A lone methionine sits among histidines and charged side chains at the binding site on this target, a putative phosphoesterase or phosphohydrolase from Mesotoga. Facing it is a minibinder of 68 residues.

Target sequence: MKVFFISDTHFDHKNIIAYTSRPFPDVETMNQKLIDRWNETVAEGDLVYFLGDFCMRPKQNARRFRRLLNGSIILIKGNHDGKAAIYLEAGFLEVHKRLVIEHPERNDVKILLTHRAQPNPGADIALNIHGHIHDSALSGENYTGRYFNVSVENIGYRPVELRRLLELAGI

Starting binder: RVRVYVARRDGRVYLVESDGDDDDIYELDEDEVPDYVADYEDEGVEVIYDPNYLDDPDDLDDLDDLDQ

Predicted complex (target, then binder):
Amino acid sequence: MKVFFISDTHFDHKNIIAYTSRPFPDVETMNQKLIDRWNETVAEGDLVYFLGDFCMRPKQNARRFRRLLNGSIILIKGNHDGKAAIYLEAGFLEVHKRLVIEHPERNDVKILLTHRAQPNPGADIALNIHGHIHDSALSGENYTGRYFNVSVENIGYRPVELRRLLELAGI
Amino acid sequence: RVRVYVARRDGRVYLVESDGDDDDIYELDEDEVPDYVADYEDEGVEVIYDPNYLDDPDDLDDLDDLDQ
Repeated sequence: MKVFFISDTHFDHKNIIAYTSRPFPDVETMNQKLIDRWNETVAEGDLVYFLGDFCMRPKQNARRFRRLLNGSIILIKGNHDGKAAIYLEAGFLEVHKRLVIEHPERNDVKILLTHRAQPNPGADIALNIHGHIHDSALSGENYTGRYFNVSVENIGYRPVELRRLLELAGI
Repeated sequence: RVRVYVARRDGRVYLVESDGDDDDIYELDEDEVPDYVADYEDEGVEVIYDPNYLDDPDDLDDLDDLDQ
């Protein structure tokens, strides 16, 4: 079982393409390319932590897109995700507002999962994996931790594997 | 049948998706509202501007409900 991270797919969100300069000609092509890249990367036995902003109009679309994606999915809620029940009924494994996981080989290394980067993630948090800011960078002196942005724009529009992510983050 | 309300409370703007039985509430930034409204209208969903739709003190209690 491999573990992956991704956020901010914004499935079926027409205007996200222009807002974040996504390299797709229309929403239908974006949806299909995101699905294809996800399924090329994630096997059915794998786990994905999805760090928020899954789709536009979740009541109509959460199940529609969930059905097309490989693996088990744990949602960390973002601004536009809505109630947990929508995603649980759509086939997401779990829904959280935030979650702490352990490094797979070093149980004293804690990793915080949130949609928004937390300014002060805590003394025991080695890394805050987050989304929300798309291709932007965290700015200001208020961010005291170590961060990794998994918004699709920052990770090549496909889920990133945990071991690779930790290498890139220097953990 | 799904309807969408645009509501305001305590200086914040919300989009409420309602099917008659359940309401799903999404906080938006002010500049996101036209995009989300246009997106719902393009899908044939009626959008109603009702600034008082969320006046009940308990309406926002479930916005961050992760305890299920």

Every structure and effect described here is computed, not measured. Each candidate makes substitutions in the template, meaning the best binder so far.

## Candidate 1: strand and helix

What does E17Q+Y36N do? Computed binding goes down, and the start remains the template. There, binder Glu17 hydrogen bonds to target Gln60, while binder Tyr36 rests against target His13 and Met56. The variant cannot be placed reliably. Losing the ring may cost packing, but either substitution could be responsible.

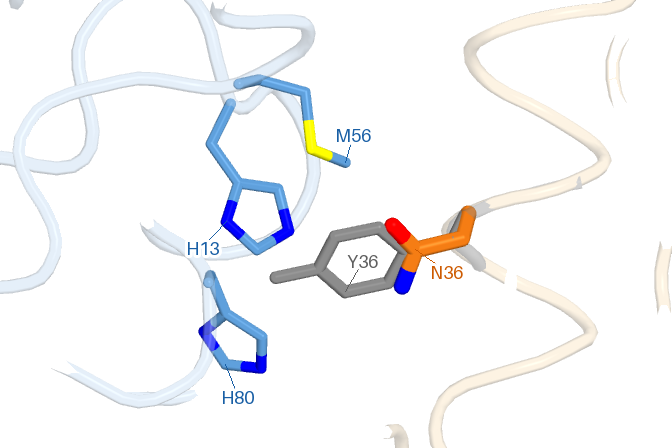
Y36N on the template's pose near target His13, Met56 and His80, with the old side chain gray, the new orange and target residues blue. Only one of the repeated predictions is pictured each time, with dashes for its possible hydrogen bonds; some don't hold up in repeat predictions, and the text doesn't count them.

## Candidate 2: trading polarity

How does D35I+L66Q fare? It is far more likely to bind, by the model, and becomes the template. On the binder's helix, Asp35 hydrogen bonds to target His13 and Asn15; Ile35 has a backbone bond to His13 and lies against target Asn15 and Tyr19. In a binder loop, Gln66 gives up leucine's contacts with target Lys77 and Lys97. A nonpolar neighbor plausibly suits the tyrosine ring, though the substitutions are not tested separately.

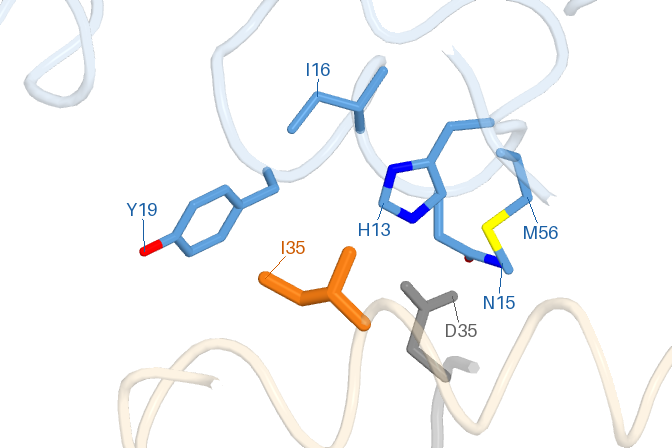
D35I beside target His13, Asn15 and Tyr19.

## Candidate 3: a shorter acid

Does E32D matter? Computed binding falls sharply, so the template stays. The binder's helical Glu32 lies near the like-charged target Asp53. Aspartate keeps that charge with less reach, and the model finds no dependable placement. The contacts do not explain so large an effect.

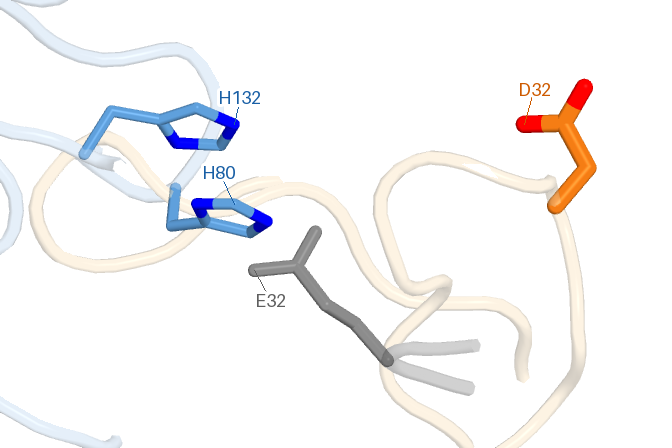
E32D on the template's pose, near target His80 and His132.

## Candidate 4: two larger side chains

What follows from I35Y+V45I? Computed binding goes up, and both substitutions carry forward. Binder Tyr35 keeps the backbone bond to target His13 and spreads across target Asn15, Ala18 and Tyr19, the alanine being a new contact. Binder Ile45, in a loop, just reaches target Arg57, where valine has no lasting contact. Broader coverage of the target helix is a likely, unproven reason.

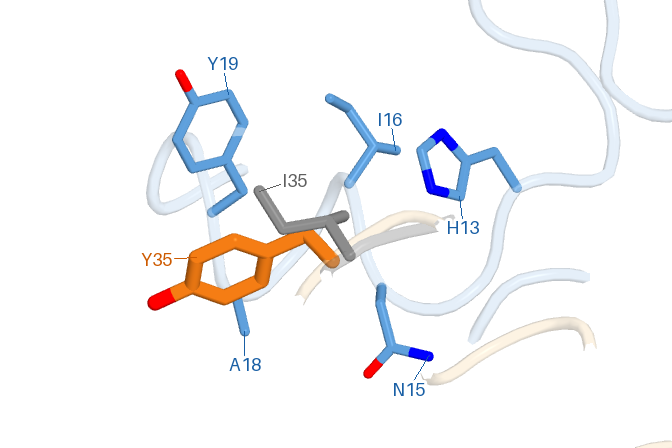
I35Y beside target Asn15, Ala18 and Tyr19.

## Candidate 5: two helix aspartates

What happens with D31M+D39L? The model rates binding much less likely, and the template is kept. Binder Asp31 hydrogen bonds to target Tyr19. Binder Asp39 nestles against target His13 and Met56 and bonds to the backbone of target Lys14 and Asn15. Nonpolar replacements probably forfeit those bonds, although the variant's position is too uncertain to inspect.

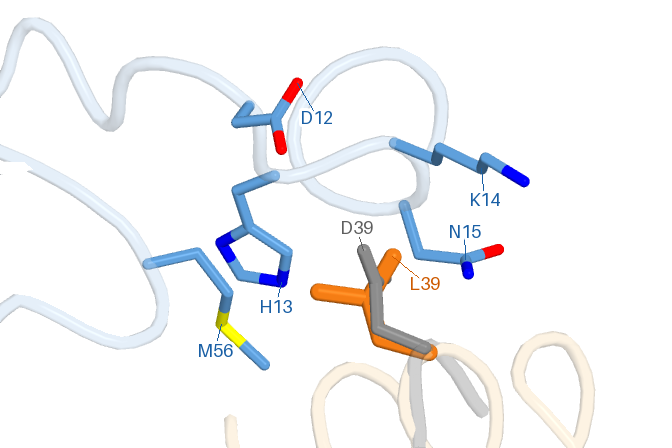
D39L on the template's pose, near target His13, Lys14, Asn15 and Met56.

## Candidate 6: a ring's hydroxyl

Does Y26F change anything? Computed binding holds about level, and the template keeps Tyr26. On the binder's third strand, either ring lies against target Pro58, His80 and Asp81, with phenylalanine also meeting Gly82. The hydroxyl appears dispensable.

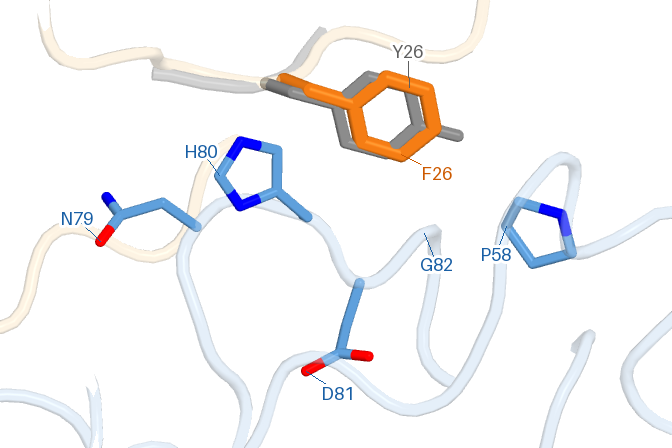
Y26F beside target Pro58, His80, Asp81 and Gly82.

## Candidate 7: tyrosines to isoleucines

Where does Y35I+Y40I lead? To a large drop in computed binding, so neither is adopted. Binder position 35 loses target Asn15 and Ala18, while position 40, on the same helix, keeps target Met56 but loses Arg57. The branched side chains seem to cover less surface than the rings, though their shares of the loss are unknown.

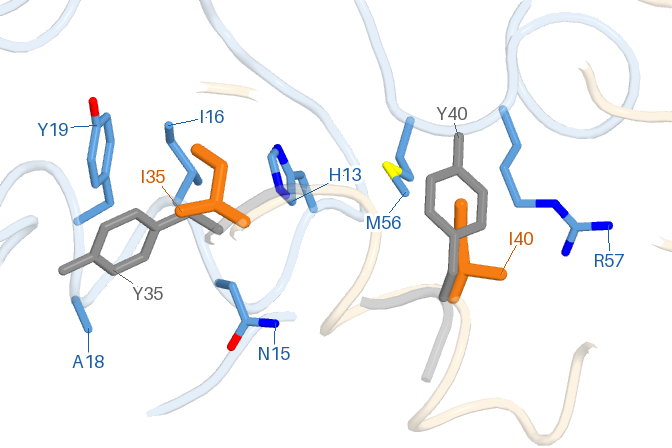
Y35I+Y40I near target Asn15, Ala18, Tyr19, Met56 and Arg57.

## Candidate 8: a ring in a loop

How about I45W? Binding becomes less likely in the model, and Ile45 stays. Tryptophan presses against target Arg57, which isoleucine only grazes, but salt bridges from binder Glu43 to that arginine and from binder Asp22 to target Lys59 disappear. The added packing may not repay the lost charge pairs.

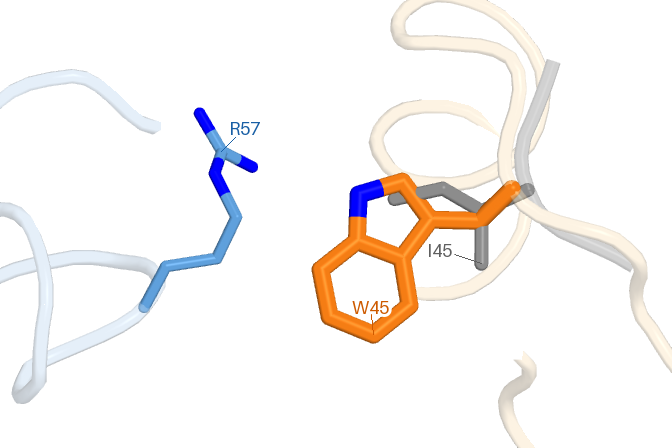
I45W beside target Arg57.

## Candidate 9: helix and tail

What is the effect of Y40I+D67W? Computed binding declines, leaving the template unchanged. Binder Ile40 again lacks tyrosine's contact with target Arg57. In the binder's tail, Trp67 exchanges a hydrogen bond to the backbone of target Lys97 for packing against target Lys77 and Val95. Either loss could contribute.

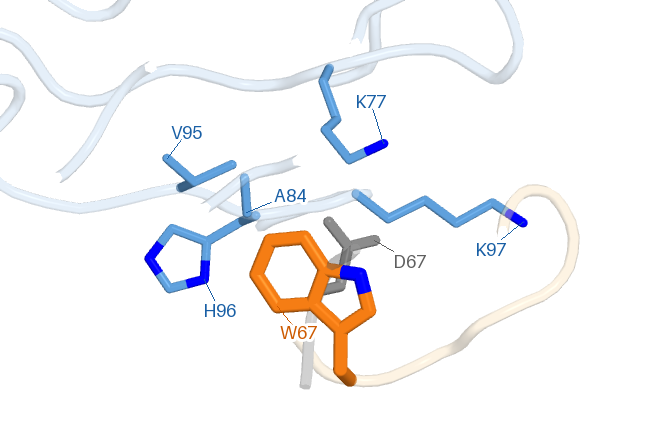
D67W near target Lys77, Val95 and Lys97.

## Candidate 10: leucine to methionine

Does L63M make a difference? It is about as likely to bind, by the model, and is not retained. Binder Leu63, in the tail, has no consistent partner, and methionine merely brushes target Lys97, suggesting a peripheral position.

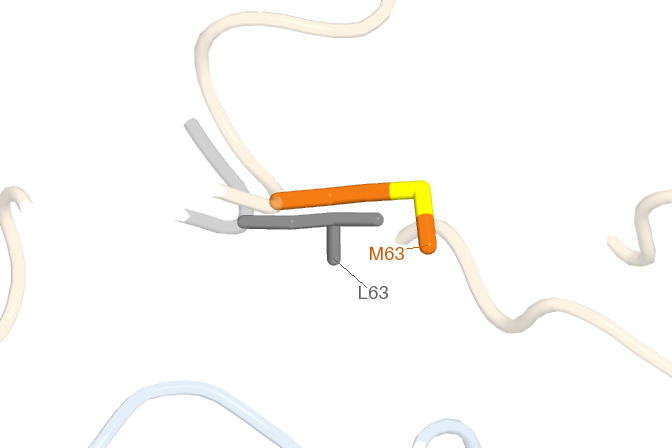
L63M, with no target residue close enough to draw.

## Candidate 11: acid to amide

What does D24Q bring? Computed binding rises, making this the template. On the third strand, binder Asp24 forms a salt bridge with target Lys59. Gln24 gives up the charge pair but still touches that lysine, reaches target Lys83 and Ile86, and hydrogen bonds to the Lys83 backbone. Its extra length and amide probably allow this wider fit.

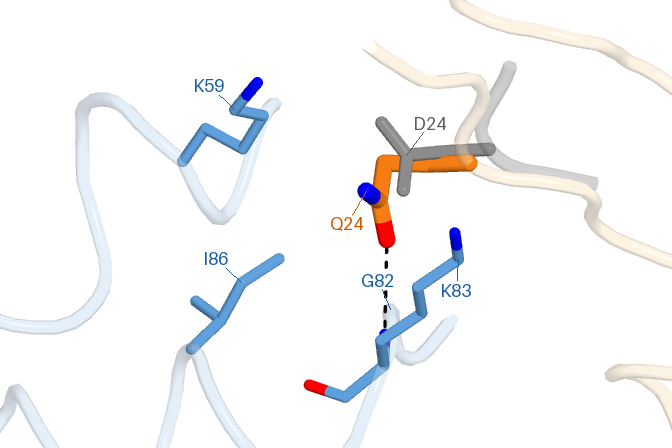
D24Q among target Lys59, Lys83 and Ile86.

## Candidate 12: alanine in the helix

How does the model treat D39A? Computed binding drops steeply, so Asp39 stays. Alanine cannot make aspartate's side-chain bonds to target Lys14 and Asn15, and no trustworthy arrangement emerges. Carboxylates suit the exposed backbone amides at the start of a helix, which may be this aspartate's role.

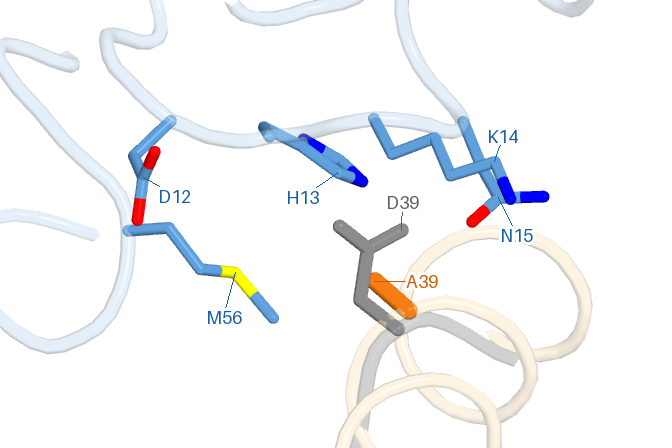
D39A near target His13, Lys14, Asn15 and Met56.

## Candidate 13: two acidic positions

What comes of E27V+D39E? The pair is far less likely to bind, by the model, and is discarded. Binder Glu27, on the third strand, bonds backbone to backbone with target Asn79, which valine could in principle also do. Binder Glu39 keeps its charge but may overshoot target Lys14 and Asn15. Without a reliable complex, the cause remains open.

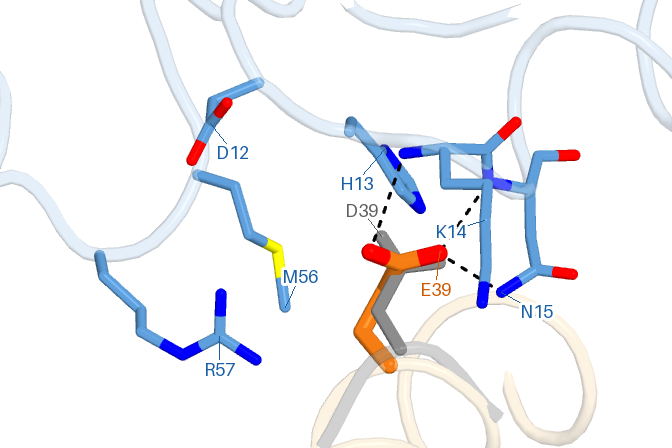
D39E near target Lys14, Asn15, Met56 and Arg57.

## Candidate 14: alanine in a loop

And D29A? Computed binding hardly moves, and the template stands. Binder Asp29 has a salt bridge to target Arg116 and a hydrogen bond to target His132. Alanine loses both, while binder Asp67 picks up contact with the arginine. That may compensate, or the original bonds may add little.

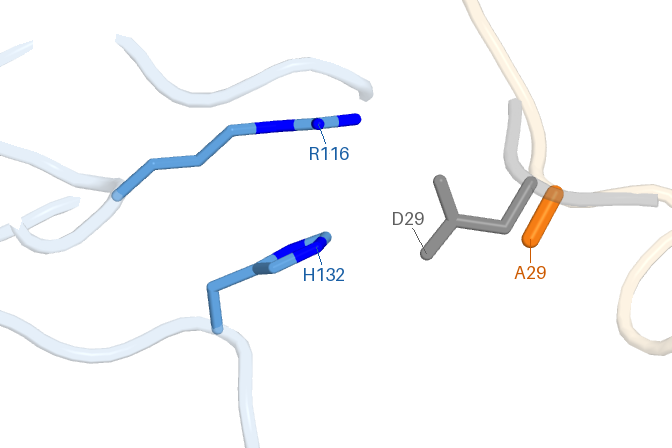
D29A near target Arg116 and His132.

## Candidate 15: histidine and serine

How does V2H+Q24S compare? Computed binding goes down, and neither is kept. Binder position 2 shifts its faint contact from target Arg57 to Gln60. Binder Ser24 only skims target Lys59, losing glutamine's hold on Lys83 and Ile86, and binder Asp62 loses its salt bridge to target Lys83. Serine's short reach is the likelier cause, though not isolated.

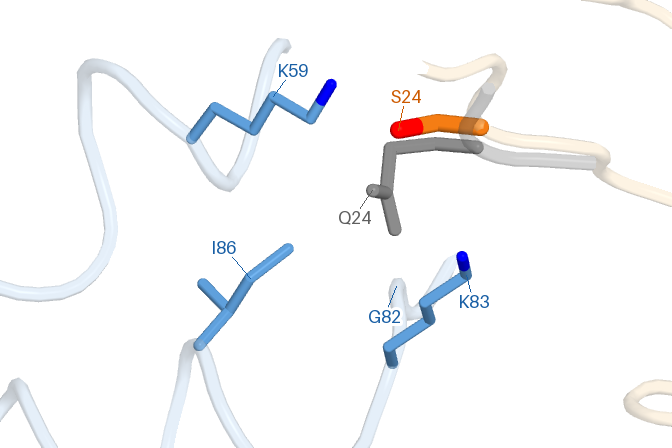
Q24S near target Lys59, Lys83 and Ile86.

## Candidate 16: a different ring

What does E27S+Y35H yield? Predicted binding is much weaker, so the template holds. Binder Ser27 loses the backbone bond to target Asn79. Binder His35 keeps target His13 and Tyr19 but loses Asn15 and Ala18. The whole binder shifts, suggesting a disturbance that spreads beyond the two positions.

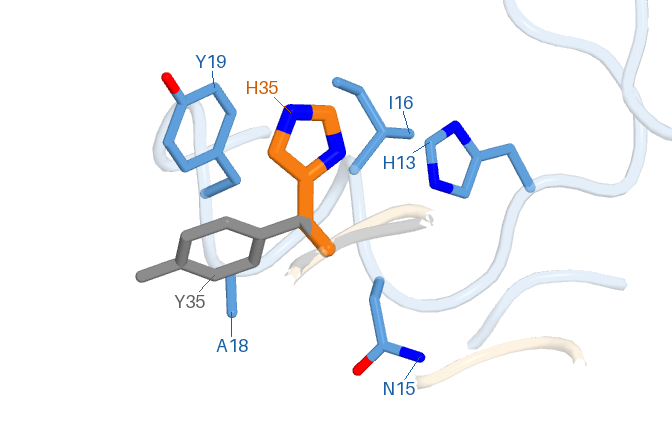
Y35H beside target His13, Asn15, Ala18 and Tyr19.

## Candidate 17: a flexible side chain

What about D39M? The model makes binding far less likely, and Asp39 remains. Methionine offers no carboxylate to the backbone of target Lys14 and Asn15, and the binder's placement becomes uncertain. Together with the alanine, leucine and glutamate variants, this suggests a need for both aspartate's polar group and its length.

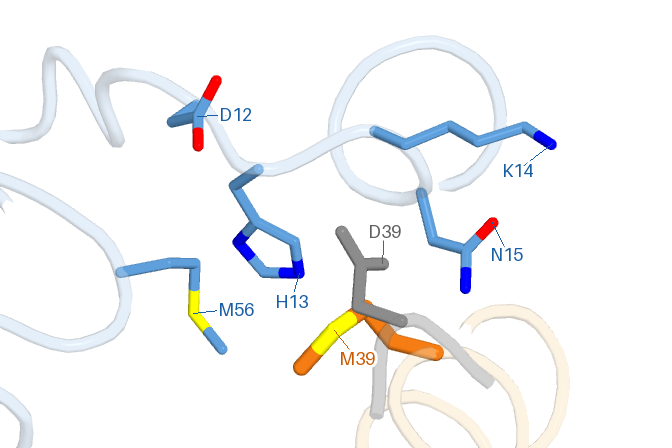
D39M near target His13, Lys14, Asn15 and Met56.

## What the predictions favor

The best design is candidate 11, which carries D24Q+D35Y+V45I+L66Q relative to the start. It is far more likely to bind, by the model, and its interface is confidently predicted.

Final binder: RVRVYVARRDGRVYLVESDGDDDQIYELDEDEVPYYVADYEDEGIEVIYDPNYLDDPDDLDDLDDQDQ

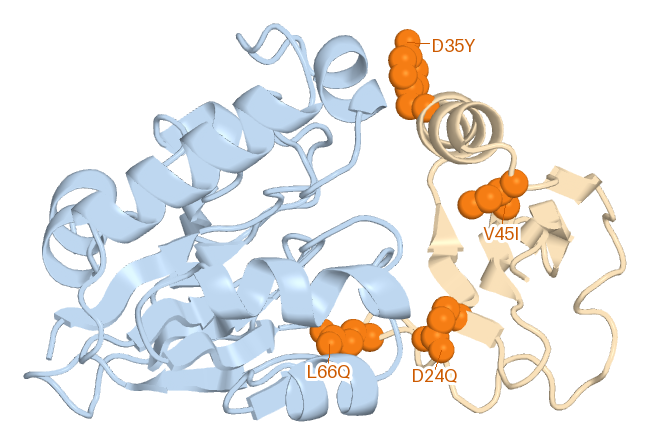
The final complex, with the target pale blue, the binder pale orange and side chains differing from the start as orange spheres.

On the binder's helix, the predictions most clearly favor aspartate at 39, facing the backbone of target Lys14 and Asn15, and glutamate over aspartate at 32. Paired substitutions also support tyrosines at 35, over target Asn15, Ala18 and Tyr19, and at 36 and 40, around target Met56.

On the third strand, they favor glutamine at 24, reaching target Lys83 and Ile86, and accept either tyrosine or phenylalanine at 26. Glu27 is worth keeping, though it is never changed alone. Binder positions 29 and 63 tolerate the substitutions tried.

For computed binding, avoid replacing binder Asp39, shortening Glu32, shrinking the helix tyrosines or adding bulk at 45 at the expense of salt bridges to target Arg57 and Lys59.